# Tuning a nanobody against a Paenibacillus endospore appendage protein

The target is an endospore appendages core domain-containing protein from Paenibacillus, possibly just one domain of it. The binder is a nanobody (VHH) of 114 residues.

Target sequence: MLASGRIFQRCGEAARIYYEAPDAPASAIVRIDNDTRCTMVVRIEQQRGRELGGTVEQGQQVSFAAPSLIRVKIECPGSSGICKGFYRIQLLR

Starting binder sequence: QVQLVESGGGLVQAGGSLRLSCAASGSITGIYSMGWYRQAPGKQRELVAAIFSNGSTYYADSVKGRFTLSRDNAKNTVYLQMNSLKPEDTAVYYCNVWRRTDYWGQGTQVTVSS

Predicted complex (target, then binder):
């Protein structure tokens, strides 16, 4: 199963949730594509194990393997501008 | 539950240095991601620096080259070394550990006089 969508928020706003597991946590690959100047700070919350995360710089695509995914949040630090891109969540069995 | 204790704030002259600490305790184990935020009066809280569980870091443009994060995993403590401080750095600094529920400290005041 695949969940995907656009990332769209203002740089400097608080972190925004782009995915939240409806039931139990799921094993997933999260892919983030940054089409903007603002750095994306990605935080991947898991039920079990460590919180994952990292930065996605302008023009980069980054993947995170999350065995126990419950939530994907993105914050785009900065003083101005639009933070945009795409997210893709490939749920695994 | 996770408890966070910030320390190391204070009054310092411009050009000076301070080292903030964020000590985590409670039901937090292993390596975690966290961010330092600051809020000046009348302004929104902003992310200043972050360190991720894999050791990578983020710094806001306004602090790059002046602020440095480090982590002592044995003590569950993250440090923010602040050098070449400016009056514009005056704010309450908060640490935030990213888990299922965001955990915030009480904040530590940093005042930089000119």
């Amino acid at each position: 199963m695949l969940a995907s969508g656009r990332i769209f928020q203002r740089c400097g706003e608080a972190a925004r949730i782009y995915y939240e597991a409806p039931d139990a946590p799921a094993s997933a690959i999260v892919r983030i594509d940054n089409d903007t100047r603002c750095t994306m700070v990605v935080r991947i919350e898991q039920q079990r194990g460590r919180e994952l995360g990292g930065t996605v710089e302008q023009g980069q695509q980054v993947s995170f393997a999350a065995p126990s995914l419950i939530r994907v949040k993105i914050e785009c630090p900065g003083s101005s501008g639009i933070c945009k891109g795409f997210y893709r969540i490939q749920l695994l069995r | 539950q996770v408890q966070l204790v910030e320390s190391g704030g204070g009054l310092v002259q411009a050009g000076g240095s301070l080292r903030l600490s964020c000590a985590a305790s409670g039901s937090i184990t292993g390596i975690y991601s966290m961010g330092w935020y600051r809020q000046a009066p009348g302004k929104q809280r902003e992310l200043v620096a972050a360190i991720f569980s894999n050791g990578s870091t983020y710094y806001a443009d306004s602090v790059k080259g002046r602020f440095t994060l480090s982590r002592d995993n044995a003590k569950n403590t993250v440090y923010l070394q602040m050098n070449s401080l400016k009056p514009e750095d005056t704010a309450v600094y908060y640490c935030n550990v990213w888990r299922r529920t965001d955990y915030w400290g009480q904040g530590t005041q940093v005042t930089v006089s000119s």

The site spans target strands carrying V41, R43, E45, G53 to T55, K73 and E75, and loops carrying T39, R50, E51 and P77. At the start, binder L47, F52 and Y58 gather around target V41, binder Y37 hydrogen-bonds to target E75, and CDR3 reaches target R43 and K73.

Every structure and outcome here is computed, and none has been tested by experiment. Numbering runs sequentially along each chain, without an antibody scheme. Mutations are always in the binder, and each variant is built on and compared with the best design so far.

## 1. G30N/I31S

Both positions lie in CDR1. G30 has no steady contact with the target, and I31 only grazes target R50.

The pair is expected to enhance affinity greatly, and it is carried forward. N30 brushes R50, while S31 forms a backbone-to-backbone hydrogen bond with target E51. Binder S33 gains hydrogen bonds to E51, and the backbone of binder S53 gains one to R50. CDR1 seems to settle against this target loop, though the two mutations' shares cannot be separated.

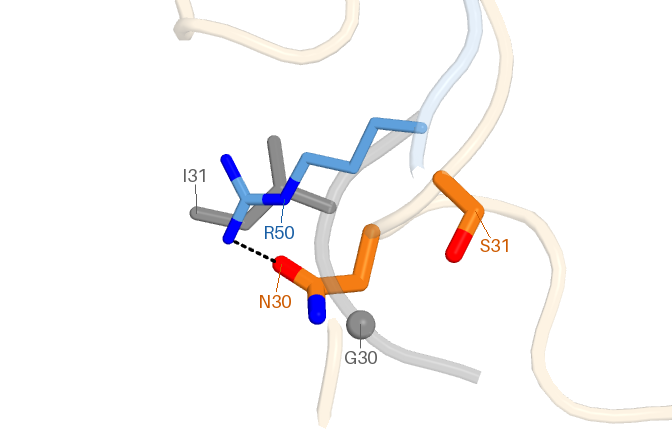
G30N and I31S near target R50, with old side chains in gray, new ones in orange and target residues in blue. Throughout, dashed lines are the polar contacts of just the one model drawn; some don't hold up in repeat predictions, and the text doesn't count them.

## 2. Y32N/S33G/W98Y

In CDR1, Y32 lightly touches target E51 and S33 hydrogen-bonds to it. In CDR3, W98 lies against target R43, E45, R71 and K73.

This variant is expected to reduce affinity sharply. N32 makes no steady contact, G33 keeps only the backbone bond to E51, and Y98 reaches E51 but gives up E45 and R71. Binder N96 also loses its hydrogen bond to target R43. The missing hydroxyl and the smaller ring are both plausible costs.

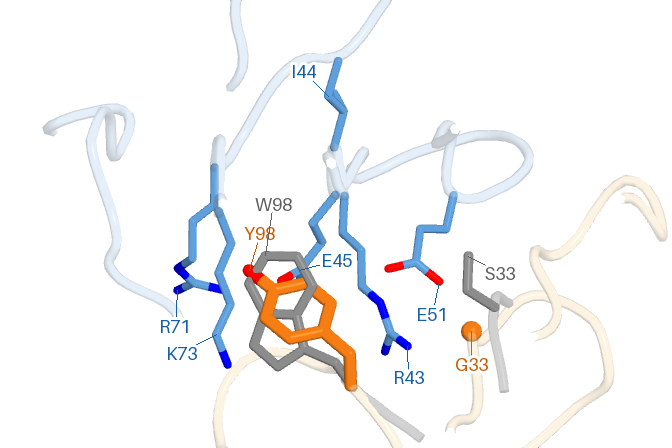
W98Y and S33G with target R43, E45, E51, R71 and K73.

## 3. N30E/S53W

N30 skims target R50. S53, in CDR2, rests on R50 and hydrogen-bonds to it and to the backbone of target E51.

A large reduction in affinity is expected. E30 forms a salt bridge with R50, and W53 lies against R50 and target L52, but the bonds from binder positions 31, 33 and 53 to E51 disappear. The bulky indole may push the loops apart, at a cost the new salt bridge does not repay.

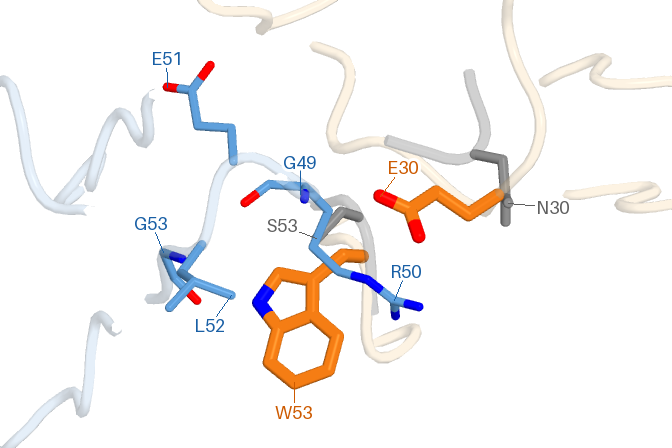
S53W and N30E beside target G49 to G53.

## 4. Y58L/N96R

Y58, in CDR2, covers target T39, V41, T55 and P77. N96, at the base of CDR3, hydrogen-bonds to target R43.

Together these mutations are expected to reduce affinity severely. The model cannot place the binder reliably, so there are no new contacts to read. Leucine lacks the ring's broad face, and an arginine at 96 could repel R43; either might be responsible.

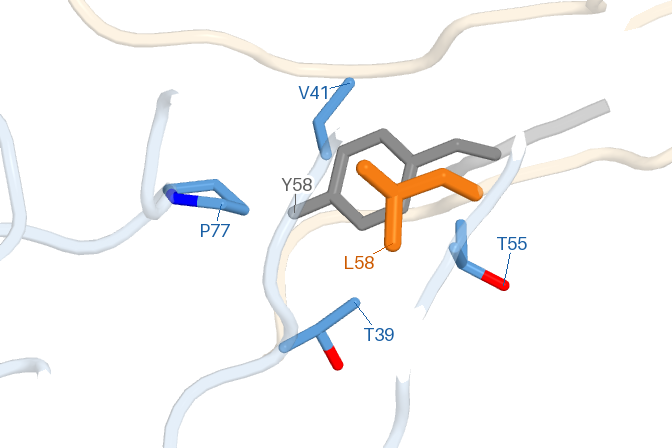
Y58L with target T39, V41, T55 and P77.

## 5. S33N/R99K

S33 bonds to target E51 through both backbone and side chain. R99, in CDR3, makes marginal contact with target E45.

Affinity is expected to fall steeply. N33 bonds to the backbone of target L52 instead, and the backbone of K99 picks up E51. The S31–E51 and N96–R43 hydrogen bonds from binder to target are lost, which suggests that the loops have shifted into a poorer fit.

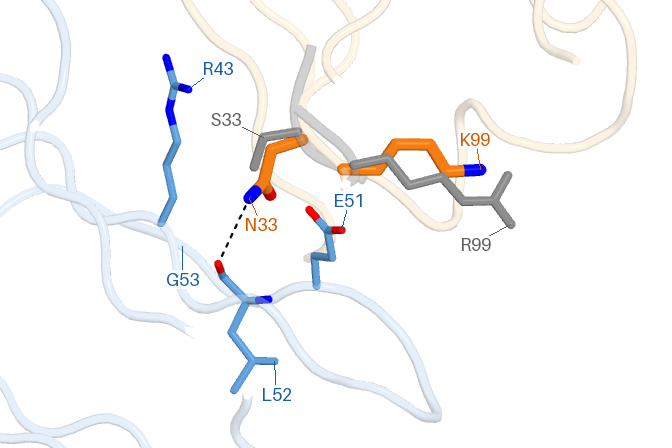
S33N and R99K with target R43, E51, L52 and G53.

## 6. N30S/S33T/N54D

N30 and the CDR2 residue N54 each brush target R50, while S33 holds target E51.

The combination is expected to enhance affinity and becomes the best design so far. T33 retains the bonds to E51 and also presses against target R43. S30 still only grazes R50, D54 has no steady contact, and binder S53 loses its backbone bond to R50. Threonine, which keeps the hydroxyl and adds a methyl group, is the likeliest contributor, but it is not tested alone.

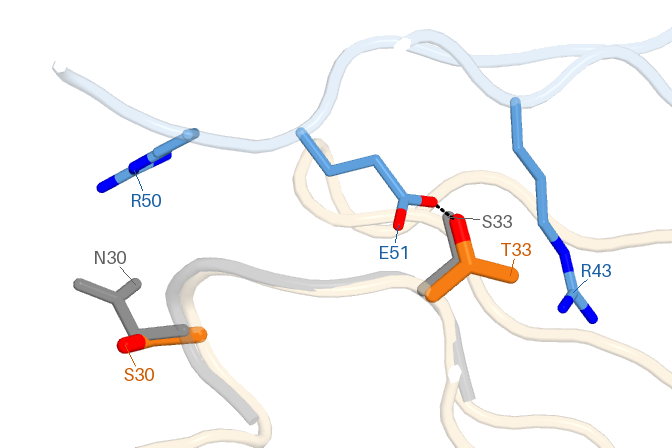
S33T and N30S with target R43, R50 and E51.

## 7. S31Q/S53Y

S31 pairs its backbone with that of target E51. S53 rests on target R50 and bonds to the E51 backbone.

These changes are expected to reduce affinity. Q31 preserves the backbone pairing and adds contact with R50. Y53 lies against R50 and target L52 but loses the bond to E51. That loss may matter more than the hydrogen bonds gained elsewhere, from binder Y37 to target R43 and from binder R100 to target E45.

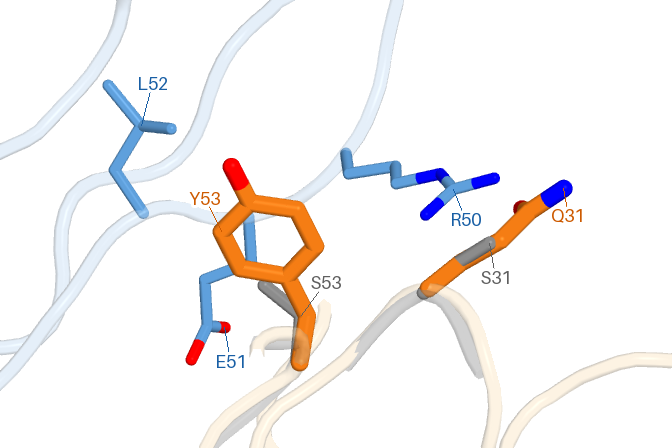
S53Y and S31Q with target R50, E51 and L52.

## 8. Y32W/S53I

Y32 has only slight contact with target E51, whereas S53 hydrogen-bonds to its backbone and sits against target R50.

Expected affinity drops greatly, and no dependable binding arrangement emerges. Isoleucine cannot make a side-chain hydrogen bond, and both replacements add bulk near the same target loop, so crowding is a reasonable guess.

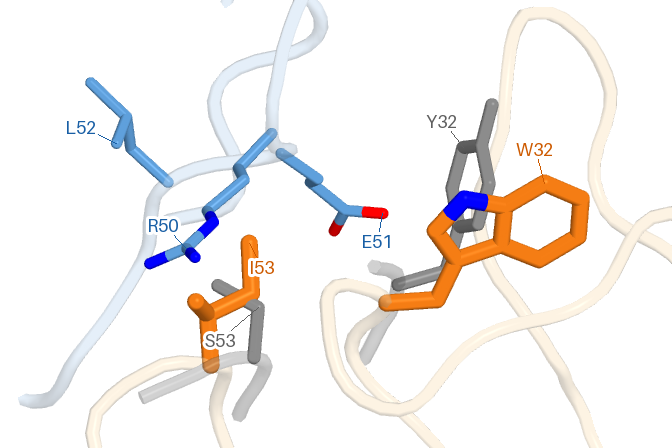
S53I and Y32W with target R50, E51 and L52.

## 9. T33D/Y58F

T33 touches target R43 and bonds to target E51. Y58 spreads over the target patch around V41.

The pair is expected to reduce affinity heavily, leaving the binder's position uncertain. Aspartate would put a negative charge next to E51, where a hydroxyl had donated a hydrogen bond. That looks more disruptive than removing the hydroxyl of Y58, though this variant cannot distinguish them.

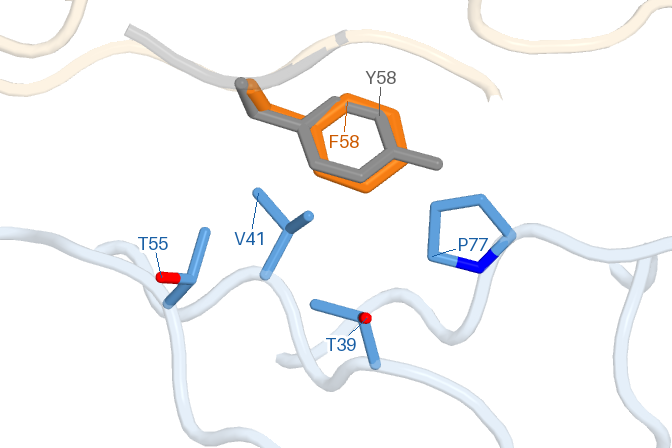
Y58F, laid onto the earlier design's pose, with target T39, V41, T55 and P77.

## 10. S31K/R100S

S31 makes its backbone bond to target E51. R100, in CDR3, lightly contacts target E45 and R71.

Affinity is expected to stay about the same, and neither mutation is kept. K31 maintains the backbone bond and leans on target R50, while S100 hydrogen-bonds to E45. Both positions may be tolerant, or a gain at one may offset a loss at the other.

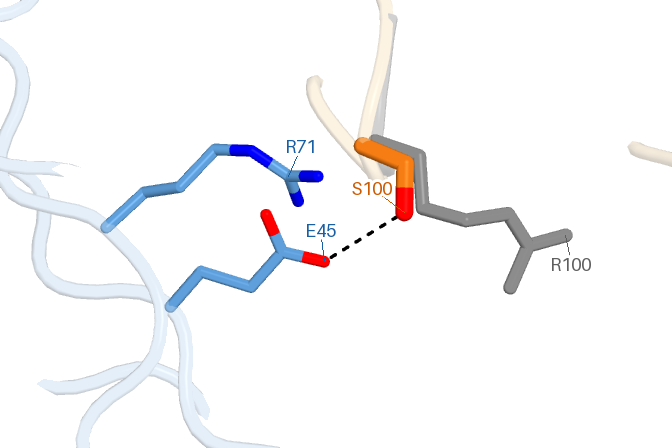
R100S with target E45 and R71.

## 11. S31T/M34V

S31 is again the backbone partner of target E51. M34, also in CDR1, has no steady target contact.

This pair is expected to enhance affinity, and it is carried forward. T31 makes the same backbone bond and V34 stays out of contact, so their contacts do not explain the gain. Both are β-branched residues, which favor an extended backbone and might steady CDR1.

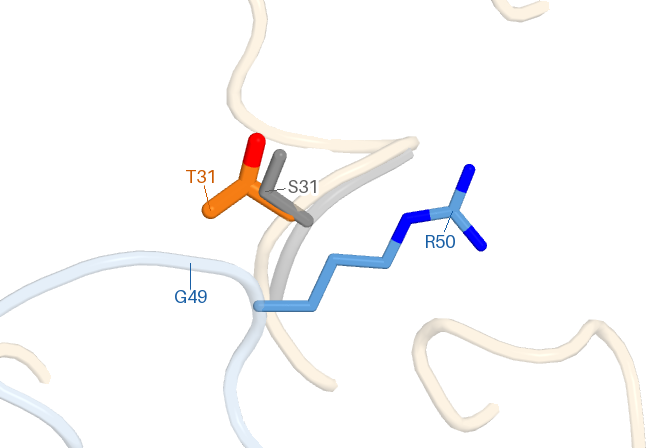
S31T beside target G49 and R50.

## 12. Y32L/F52M

Y32 grazes target E51. F52, in CDR2, lies across target V41, G53, G54 and T55.

A reduction in affinity is expected. L32 grazes E51 much as tyrosine does, while M52 keeps the glycines but loses V41 and T55. Glycines leave the strand's backbone exposed, and a flat ring probably covers that surface better than a flexible chain. An effect of L32 on loop shape remains possible.

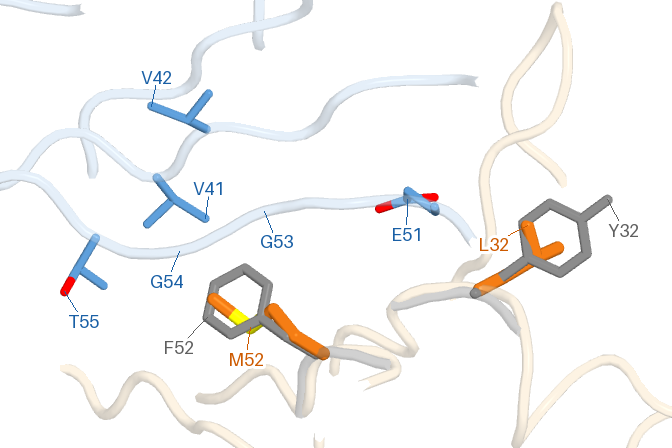
F52M and Y32L with target V41, E51, G53, G54 and T55.

## 13. T31N/S53R/N96L

All three original residues make hydrogen bonds: T31 and S53 to the backbone of target E51, and N96 to target R43.

The variant is expected to reduce affinity drastically, and its placement on the target is unresolved. Arginine at 53 would bring a long, positive side chain up to target R50, and leucine at 96 cannot replace the side-chain bond to R43. Either could contribute, as could N31.

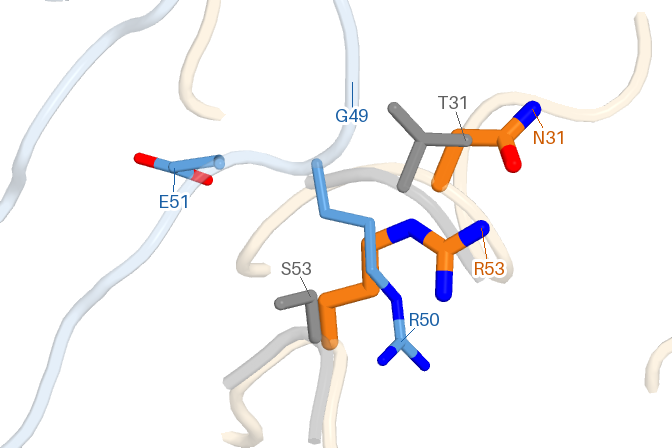
S53R and T31N with target G49, R50 and E51.

## 14. Y32L/S53E/R100K

Y32 and S53 flank target E51. R100 bonds through its backbone to target E45 and lies against the like-charged target R71.

Here affinity is expected to decline sharply, with no trustworthy model of the complex. Glutamate at 53 might seem a partner for target R50, but it also approaches E51 and lacks serine's hydrogen-bond donor. The other two mutations keep this explanation tentative.

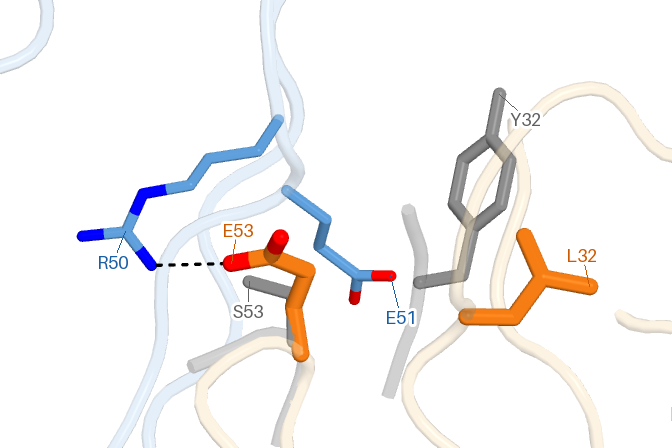
S53E and Y32L with target R50 and E51.

## 15. Y32K/Y58D/R100G

Y32 brushes target E51, Y58 covers target T39, V41, T55 and P77, and R100 contacts target E45 and R71.

These mutations are expected to reduce affinity greatly, and the binder finds no well-defined position. Aspartate at 58 would put a small, charged group on an uncharged patch, while glycine could loosen CDR3. The part played by K32 is unclear.

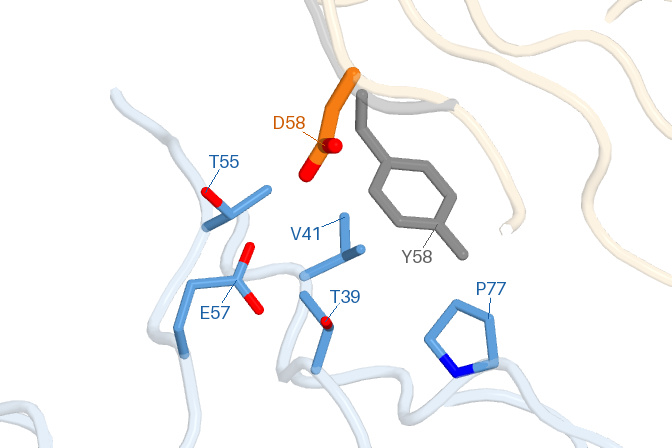
Y58D, laid onto the earlier design's pose, with target T39, V41, T55, E57 and P77.

## 16. S30L/S53Y/Y58F

S30 skims target R50, S53 bonds to the backbone of target E51, and Y58 sits on the patch around target V41.

The expected result is a large loss of affinity. F58 keeps the tyrosine's contacts, L30 has no steady partner, and Y53 rests on R50 without bonding to E51. Binder T31 and T33 also lose hydrogen bonds to E51, and binder W98 leaves target E45. The trouble therefore seems to center on the E51 loop, as with tryptophan at 53.

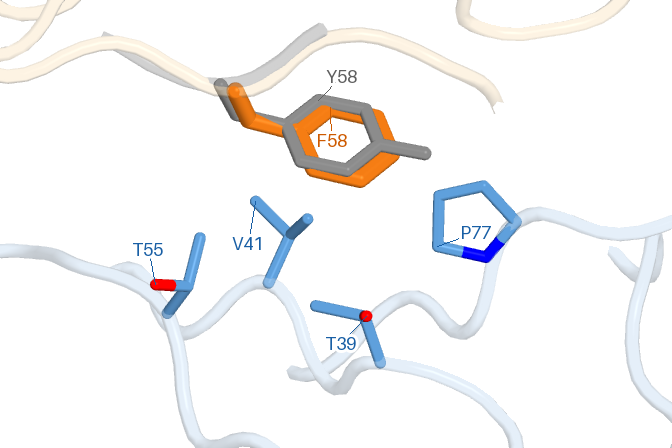
Y58F with target T39, V41, T55 and P77.

## 17. F52S/Y58Q

The rings of F52 and Y58 share target V41 and T55, and between them reach from the target's glycines to P77.

Replacing both is expected to reduce affinity severely, and no reliable complex is obtained. Serine and glutamine are smaller and more polar, so they probably leave much of this surface uncovered.

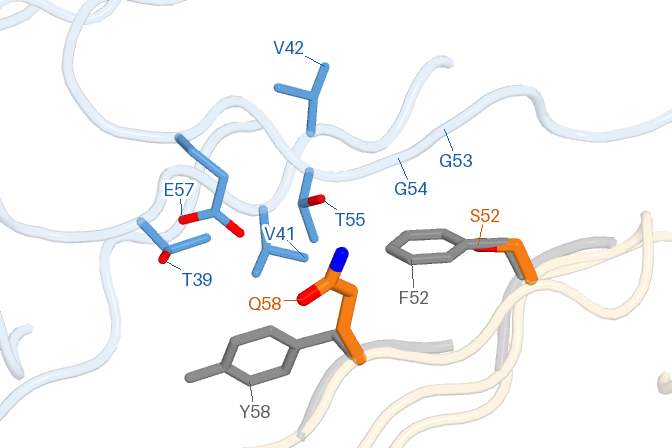
Y58Q and F52S, laid onto the earlier design's pose, with target T39, V41, G53, G54 and T55.

## 18. Y32N/W98D

Y32 lightly touches target E51. W98 spans target I17, R43, E45, R71 and K73.

Affinity is expected to fall markedly. N32 sits against E51, and D98 forms salt bridges with R43 and K73. However, position 98 loses I17, E45 and R71, binder N96 loses its bond to R43, and binder D102 loses its salt bridge with K73. Charge pairing appears a poor substitute for an indole lying across long side chains, although N32 may share the blame.

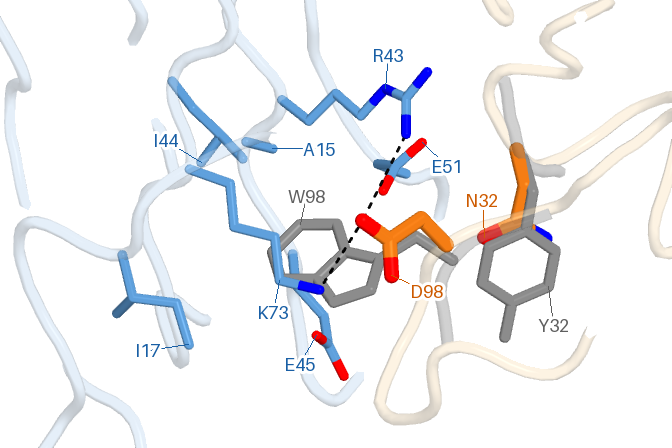
W98D and Y32N with target I17, R43, E45, E51 and K73.

## The final design and what the target wants

The best design overall is variant 11, which differs from the start by G30S/I31T/S33T/M34V/N54D. It is expected to enhance affinity greatly over the starting binder, and its interface is modelled with confidence.

Final binder sequence: QVQLVESGGGLVQAGGSLRLSCAASGSITSTYTVGWYRQAPGKQRELVAAIFSDGSTYYADSVKGRFTLSRDNAKNTVYLQMNSLKPEDTAVYYCNVWRRTDYWGQGTQVTVSS

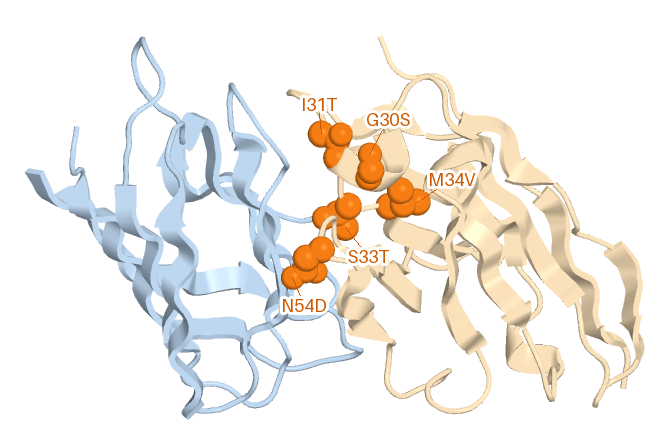
The whole final complex, with the target in pale blue, the binder in pale orange and side chains that differ from the start as orange spheres.

At the target's R50–E51 loop, the predictions favor small hydroxyl-bearing residues. Binder T31 pairs backbones with E51, T33 bonds to E51 while touching target R43, and S53 bonds to the E51 backbone. Position 31 can keep its bond with longer side chains, but every variant with a larger residue at 53 is predicted to bind less well.

Elsewhere they favor aromatic rings: binder F52 and Y58, alongside L47, over the surface around target V41, and W98 across target R43 and its neighbors. Polar contacts complete the interface, from binder Y37 to target E75, N96 to target R43, the R100 backbone to target E45, and D102 to target K73. Binder Y32 also seems worth keeping, since every variant replacing it fares worse despite its slight contact.

Because mutations always come in groups, these preferences are inferences. The predictions argue against bulk or charge at 53, losing the hydroxyl at 33, shrinking the rings at 52, 58 and 98, and adding salt bridges at the expense of existing hydrogen bonds and packing.